The target was a resolvase-like protein from Streptomycetaceae, possibly a single domain of it, with this sequence: MEYTLNHSSADRTAMYLRCYPYDTSQMATHQKKLLRQARRLGLAEPVLYLDNGVRSFGPRPALEQFLQRSADGVYKVLLVTGLFVFSIHDNEARALAEGIRSFGCEIVELPSPTRFPATGVNGADLH

The starting design was an 84-residue minibinder: MAKKLLKEIKEVLNKEQIKKVIEKLKEKLEEIFKRKGNLGEILLIVIDLFEKKMPPKEGVERLIYFIVQFIDIEEIKEVVKEYQ

A model of the two together, with the target as the first chain:
Amino acid sequence: MEYTLNHSSADRTAMYLRCYPYDTSQMATHQKKLLRQARRLGLAEPVLYLDNGVRSFGPRPALEQFLQRSADGVYKVLLVTGLFVFSIHDNEARALAEGIRSFGCEIVELPSPTRFPATGVNGADLH
Amino acid sequence: MAKKLLKEIKEVLNKEQIKKVIEKLKEKLEEIFKRKGNLGEILLIVIDLFEKKMPPKEGVERLIYFIVQFIDIEEIKEVVKEYQ
Repeated sequence: MEYTLNHSSADRTAMYLRCYPYDTSQMATHQKKLLRQARRLGLAEPVLYLDNGVRSFGPRPALEQFLQRSADGVYKVLLVTGLFVFSIHDNEARALAEGIRSFGCEIVELPSPTRFPATGVNGADLH
Repeated sequence: MAKKLLKEIKEVLNKEQIKKVIEKLKEKLEEIFKRKGNLGEILLIVIDLFEKKMPPKEGVERLIYFIVQFIDIEEIKEVVKEYQ
């Protein structure tokens, strides 16, 4: 059992963001929050993987690239705003998260003091 | 639940039968994912990586975890009986 993230300055960190519809302001806001979280945890500056304007059920080229590299052991931590970036369907989001963790990549979510609707707005994923 | 299911299957099937059951269940899982559009394609990538990037024992355990998330237990039992 490990008490802290097994990280160092050489460890690679990633962050994944998705939203629909396309919204650079929202993505920039979430990116800043994830960068701040990485600094608080002493993690390396995260490499950005961004699927802006991508529906939950649409093509996700950035997520696909991350998965390939994570399976090769490139990343030890993935930061996300919440598991909903993977899917609005809970079983699918959990399955993707478990797949990522099985490659040795820990997932860090932002603390959520209230329900955070920005990327999980229900109507945004229907298109 | 995946470890428990695998343990139960091992009690009634030999190693070759288990391999056939897992392959059949993987095919069913792939059919389910193909119907989910591009999200299903992401999930297909994940299970392909279990085979390609993990030791076989660990890869099968992770695949079974996915199987129990998406395939009804009664359908799984039906497949096991086909190979008994």

The site was largely helical. Binder helix 3 lay against a nonpolar patch formed by target Leu67, Ala71, Leu96, Gly99 and Phe103, with one end beside the loop containing Phe57, Gly58 and Pro59. Binder helix 4 covered target Ala95, and the acidic target residues Glu64, Asp72, Glu92 and Glu98 offered polar contacts. All structures and effects described here were computed from models of the interface, and none was measured. Each mutant was compared with its parent, the best design up to that point.

The first mutant carried Tyr65→Lys in binder helix 4, where the tyrosine had rested against target Glu98. Computed binding went down. Although lysine could in principle pair with glutamate, the mutant could not be placed reliably on the target, and the cause remained unclear.

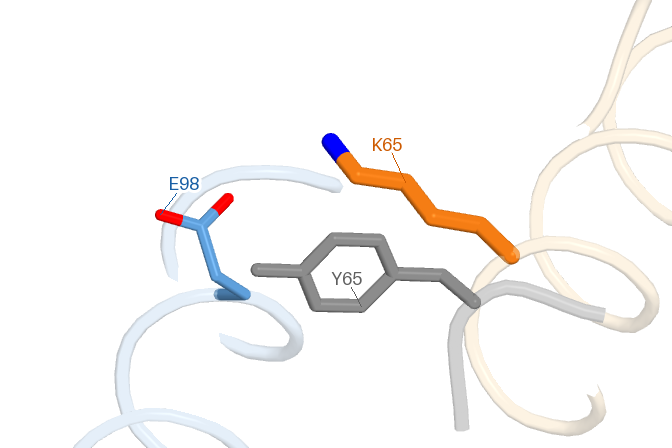
Tyr65→Lys is shown with target Glu98, with the old side chain in gray, the new one in orange and the target in blue. Dashes in these pictures mark polar contacts in a single prediction; only those that persist from model to model count as bonds in the text.

In helix 3, Asn38→Ser replaced a residue that touched target Gly58 and Pro59 and shared a backbone hydrogen bond with Phe57. The substitution was predicted to be harmless but brought no gain, so the parent was kept. Serine bonded to the Phe57 backbone and still met Gly58, suggesting that either small polar residue suited this loop.

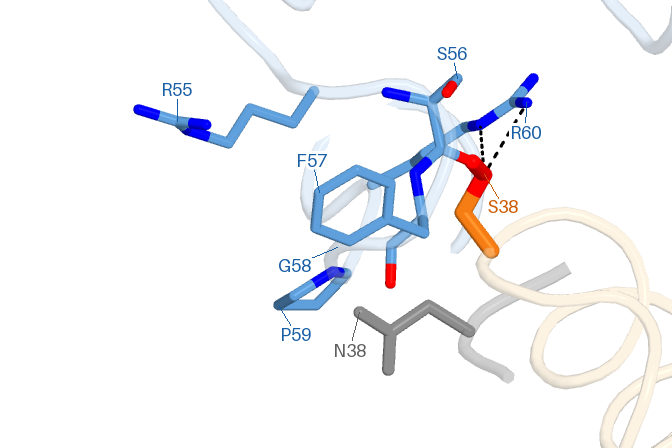
Asn38→Ser is shown beside target residues Arg55 through Arg60.

Arg62→Asn removed a helix 4 side chain that formed a salt bridge with target Glu98 and leaned on Ser102. This was expected to enhance affinity, and the mutant became the parent. Asparagine only grazed Ser102. An exposed salt bridge may repay little of the cost of desolvating and ordering a long side chain, which could explain why this one was dispensable.

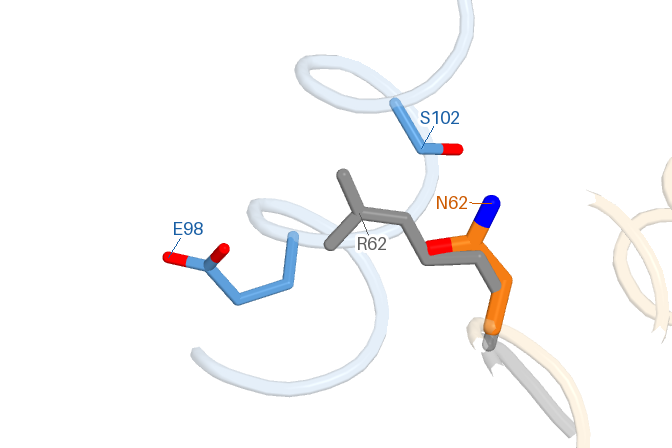
Arg62→Asn is shown with target Glu98 and Ser102.

Further along helix 4, Phe70→Arg exchanged a ring that sat on target Ala95 for a charged group. Computed binding fell sharply, and no dependable binding mode emerged. The alanine's methyl group probably needed a nonpolar cover, for which attraction to nearby glutamates was no substitute.

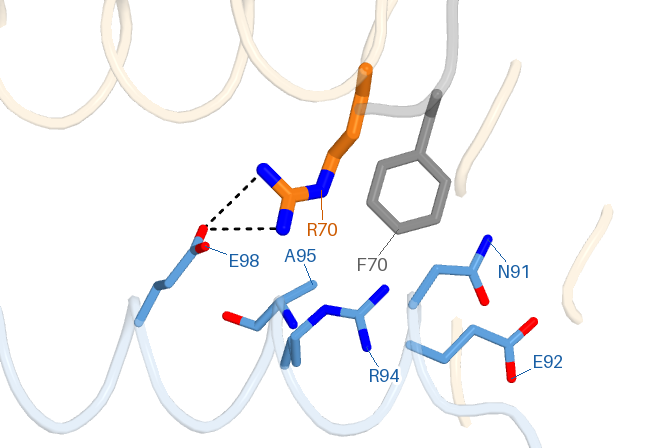
Phe70→Arg is shown with target Asn91, Glu92, Arg94, Ala95 and Glu98.

Phe66→Leu altered the other binder ring that lay on target Ala95. It was predicted to be very harmful, and the binder's position became uncertain. Since leucine is also hydrophobic, the size or flat face of the ring appeared to matter.

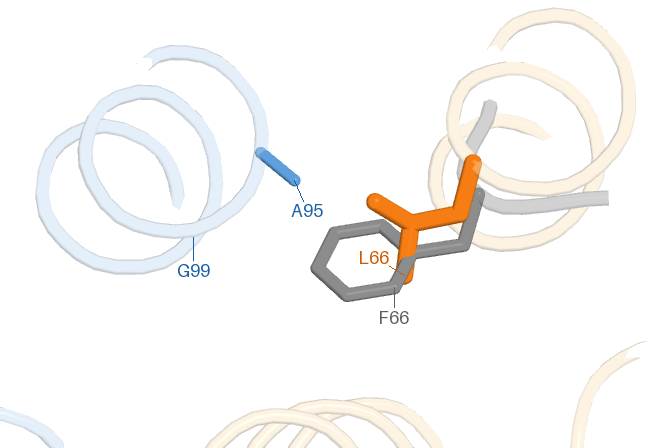
Phe66→Leu is shown with target Ala95 and Gly99.

Phe50→Val shortened a helix 3 side chain that contacted target Gly99 and Phe103. The substitution was predicted to impair binding. Valine reached only Phe103, and binder Met54 lost its contact with that ring. Binder Ile42 and Val46 picked up target Leu63 and Gly99, respectively, but apparently did not make up for the missing bulk.

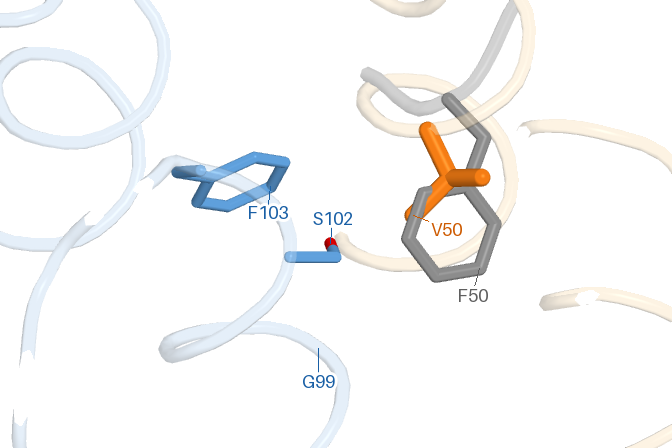
Phe50→Val is shown with target Gly99, Ser102 and Phe103.

At the end of helix 3, Lys53→Ala took away a salt bridge to target Asp72 and a contact with Ala71. This was expected to reduce affinity greatly, and the complex could not be modelled with confidence. Unlike the pair formed by binder Arg62, this ion pair may have helped to hold its helix in register.

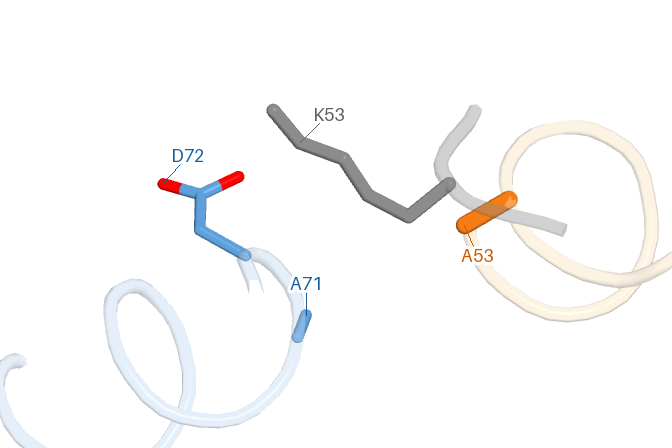
Lys53→Ala is shown with target Ala71 and Asp72, with the mutant laid onto the parent's pose.

A triple mutant combined Val46→Phe, Leu49→Pro and Lys53→His in helix 3. On the target, the valine had touched Leu67, the leucine Leu67, Ala71 and Phe103, and the lysine Ala71 and Asp72. Computed binding dropped steeply, with no trustworthy placement of the binder. Crowding by phenylalanine, distortion of the helix by proline and loss of the salt bridge were all plausible causes, but could not be separated.

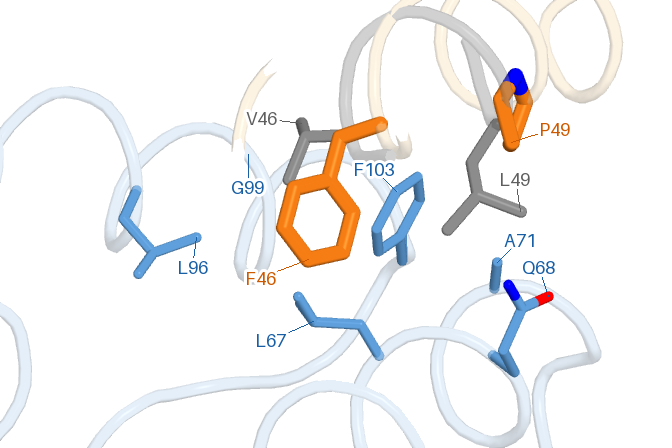
Val46→Phe and Leu49→Pro are shown with target Leu67, Gln68, Ala71, Leu96, Gly99 and Phe103, with the mutant laid onto the parent's pose.

Another triple mutant combined Asn38→Ser, Ile45→Lys and Tyr65→Lys. In the parent, the asparagine lay against target Gly58 and Pro59, the helix 3 isoleucine against Glu64, and the tyrosine against Glu98. Together the substitutions were predicted to improve binding, and all three were carried forward.

Binder Ser38 now hydrogen-bonded to the target backbone at Ser56 and Gly58, and binder Lys45 to target Gln68. Binder Lys65 had no lasting partner, while nearby Gln69 settled against target Ala95. The added hydrogen bonds may have contributed, but no single substitution could be credited. Alone in the starting design, Asn38→Ser had been predicted to be neutral and Tyr65→Lys harmful, so single mutants were an imperfect guide to the combination.

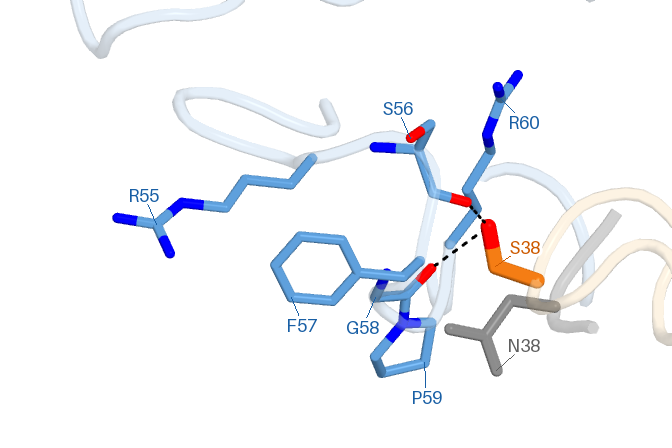
Asn38→Ser is shown with target Arg55, Ser56, Phe57, Gly58, Pro59 and Arg60.

Ile42→Leu moved the branch point of a helix 3 side chain that met target Leu63, Glu64 and Leu96. Computed binding was essentially unchanged, and isoleucine stayed. Leucine kept Leu63 and Glu64 and traded Leu96 for Arg60 and Leu67, seemingly an even exchange.

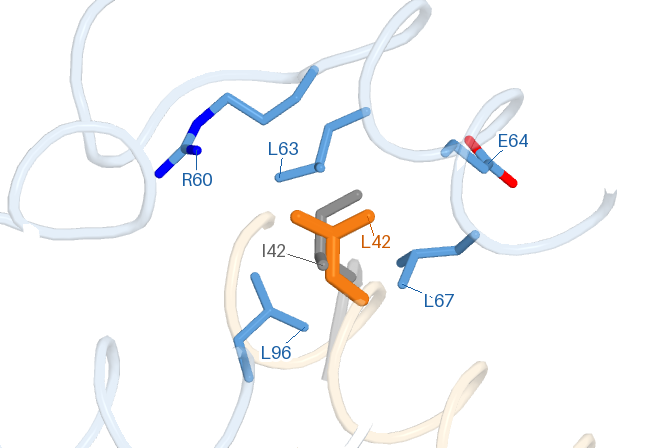
Ile42→Leu is shown with target Arg60, Leu63, Glu64, Leu67 and Leu96.

Phe66→Arg put a long, basic side chain in place of the ring over target Ala95. It was expected to hurt badly. The modelling gave no reliable complex, suggesting that a flat but charged guanidinium group could not stand in for a phenyl ring.

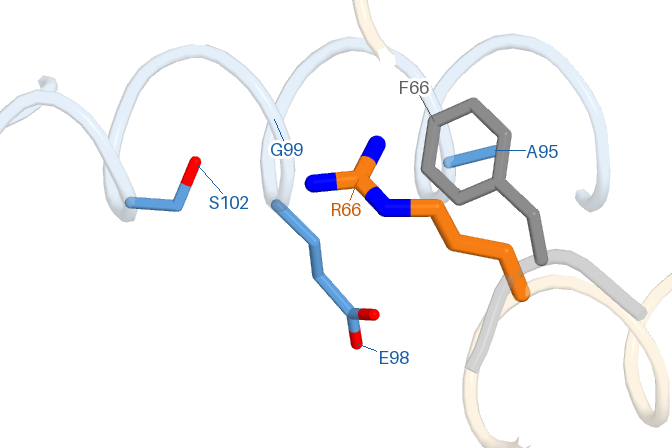
Phe66→Arg is shown with target Ala95, Glu98, Gly99 and Ser102.

Phe66→Lys brought a flexible chain with a terminal amine to the same contact with target Ala95. A large loss of affinity was predicted, again without a well-defined bound arrangement. Leucine, arginine and lysine all lacked the broad nonpolar face of phenylalanine, which was probably what the surface around this small target residue required.

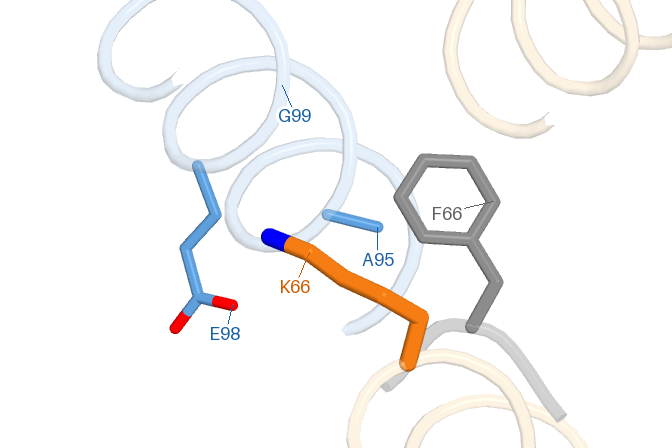
Phe66→Lys is shown with target Ala95, Glu98 and Gly99.

Glu58→His changed a binder residue in helix 4 that only brushed target Ser102. Computed binding went down markedly. Histidine made no persistent contact, and binder Ile42 left target Glu64 and Leu96 for Arg60. Binder Ser38 gained target Pro59, and binder Asn62 hydrogen-bonded to target Ser102. These shifts did not explain so large an effect.

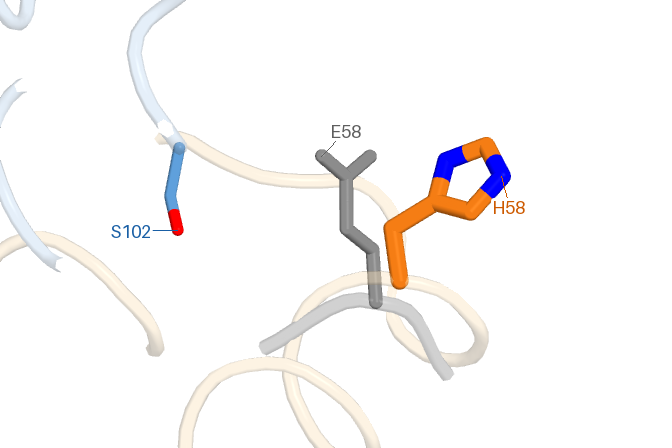
Glu58→His is shown with target Ser102.

In the binder loop after helix 3, Met54→Arg replaced a side chain resting on target Ser102 and Phe103. This was predicted to be harmful, even though arginine retained Phe103 and hydrogen-bonded to the Ser102 backbone. Holding a charge beside the nonpolar patch may have cost more than the bond returned.

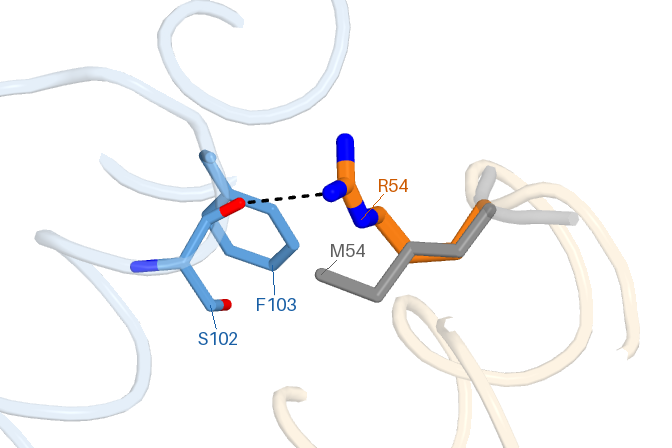
Met54→Arg is shown with target Ser102 and Phe103.

Met54→Trp set a large aromatic group where methionine had met those same two target residues. Affinity was expected to decline. Tryptophan found no stable contact, and among other rearrangements, binder Ser38 and Lys45 lost their hydrogen bonds to target Gly58 and Gln68. Both results at this position were consistent with a preference for a slender, uncharged side chain.

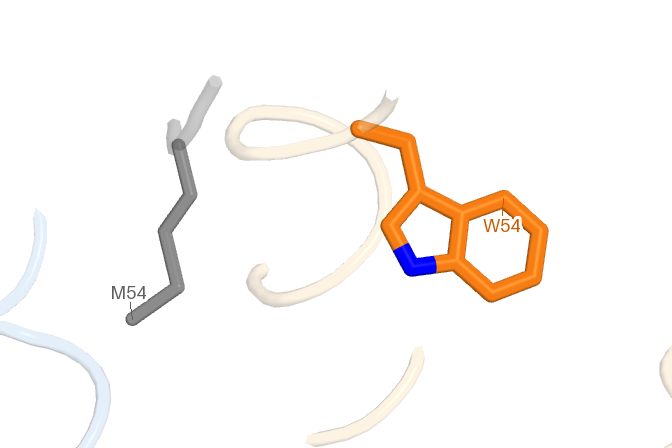
Met54→Trp is shown with the parent laid onto the mutant's pose and no target residue close enough to be drawn.

Phe50→Leu exchanged the ring on target Gly99 and Phe103 for an aliphatic side chain. The predicted effect was neutral, and the parent was retained. Leucine gave up Gly99 but held Phe103, which suggested that aromaticity was not essential here.

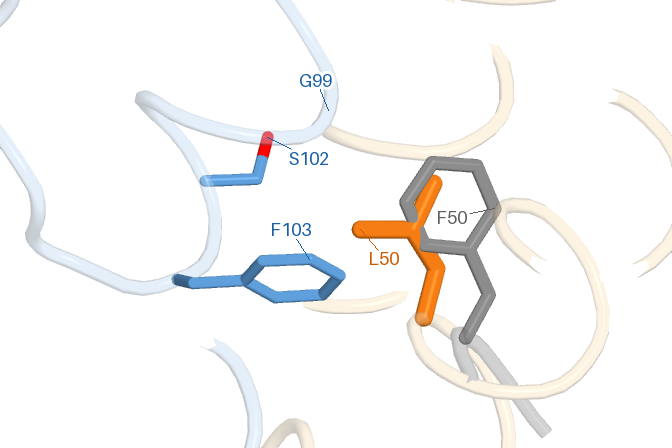
Phe50→Leu is shown with target Gly99, Ser102 and Phe103.

Phe50→Ile placed leucine's β-branched isomer at the same contact with target Gly99 and Phe103. Computed binding went up, and this mutant became the parent. Like valine and leucine, isoleucine touched only Phe103. Most shifts elsewhere resembled those seen with leucine, but binder Gln69 gained a backbone hydrogen bond to target Asn91, and binder Lys45 lost its bond to target Gln68. Isoleucine may have offered a better shape than leucine and more bulk than valine, although valine had been assessed in an earlier parent.

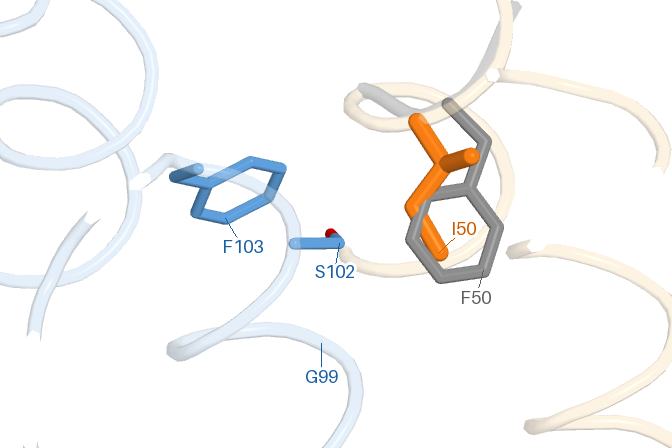
Phe50→Ile is shown with target Gly99, Ser102 and Phe103.

Asn62→Ser shortened a helix 4 side chain that, in this parent, lay against target Ser102. The substitution was predicted to be helpful and was kept. Serine made only glancing contact with Ser102, so no new interaction accounted for the gain. The progression from arginine through asparagine to serine suggested that a small residue let the neighboring side chains seat more easily.

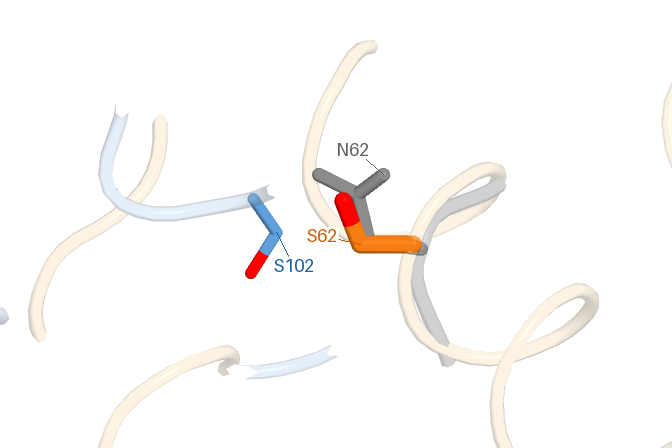
Asn62→Ser is shown with target Ser102.

In helix 2, Lys36→Tyr replaced a residue that both lay against target Glu92 and formed a salt bridge with it. This was expected to reduce affinity. Tyrosine still touched the glutamate but could not complement its charge, which was the likely reason for the loss.

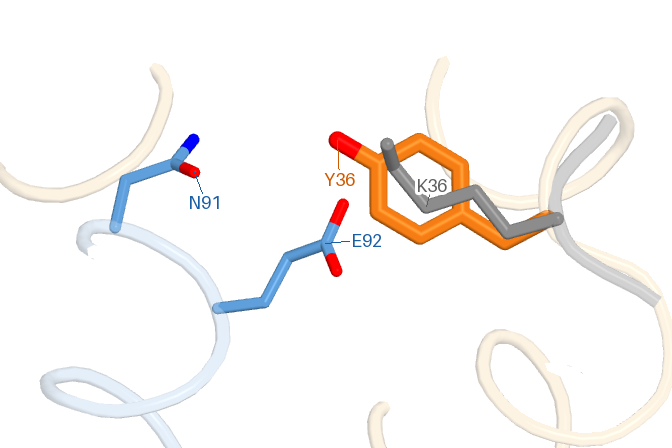
Lys36→Tyr is shown with target Asn91 and Glu92.

The best design overall differed from the start by Asn38→Ser, Ile45→Lys, Phe50→Ile, Arg62→Ser and Tyr65→Lys. Its interface was modelled with confidence, and its computed binding was far better than that of the starting design. Its sequence was: MAKKLLKEIKEVLNKEQIKKVIEKLKEKLEEIFKRKGSLGEILLKVIDLIEKKMPPKEGVESLIKFIVQFIDIEEIKEVVKEYQ

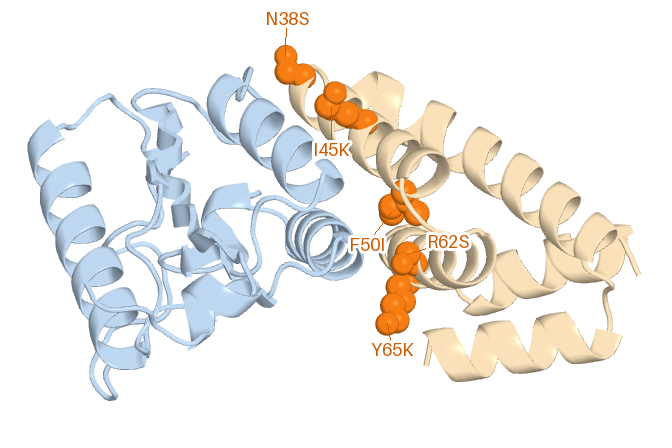
The whole final complex is shown with the target in pale blue, the binder in pale orange and the side chains that differ from the start as orange spheres.

The predictions favored a binder with a nonpolar center flanked by salt bridges. On helix 4, they called for Phe66 and Phe70 over target Ala95, with binder Gln69 alongside, hydrogen-bonded to target Asn91 and Arg94. On helix 3, the aliphatic side chains of Ile42, Leu43, Val46, Leu49 and Ile50 covered the target surface around Glu64, Leu67, Ala71, Leu96 and Phe103. Isoleucine was the best residue tried at binder position 50, whereas leucine served equally well at 42. At the margins, the models preferred binder Lys36 and Lys53 opposite target Glu92 and Asp72, along with a flexible methionine at binder position 54 and small polar residues at 38 and 62.

The changes predicted to be worth avoiding were a charge in place of either helix 4 phenylalanine, even a leucine at 66, loss of either salt-bridging lysine, valine at 50, and arginine or tryptophan at 54. Histidine at 58 was strongly disfavored for reasons the contacts did not reveal, and proline within helix 3 remained suspect, although it was never assessed alone.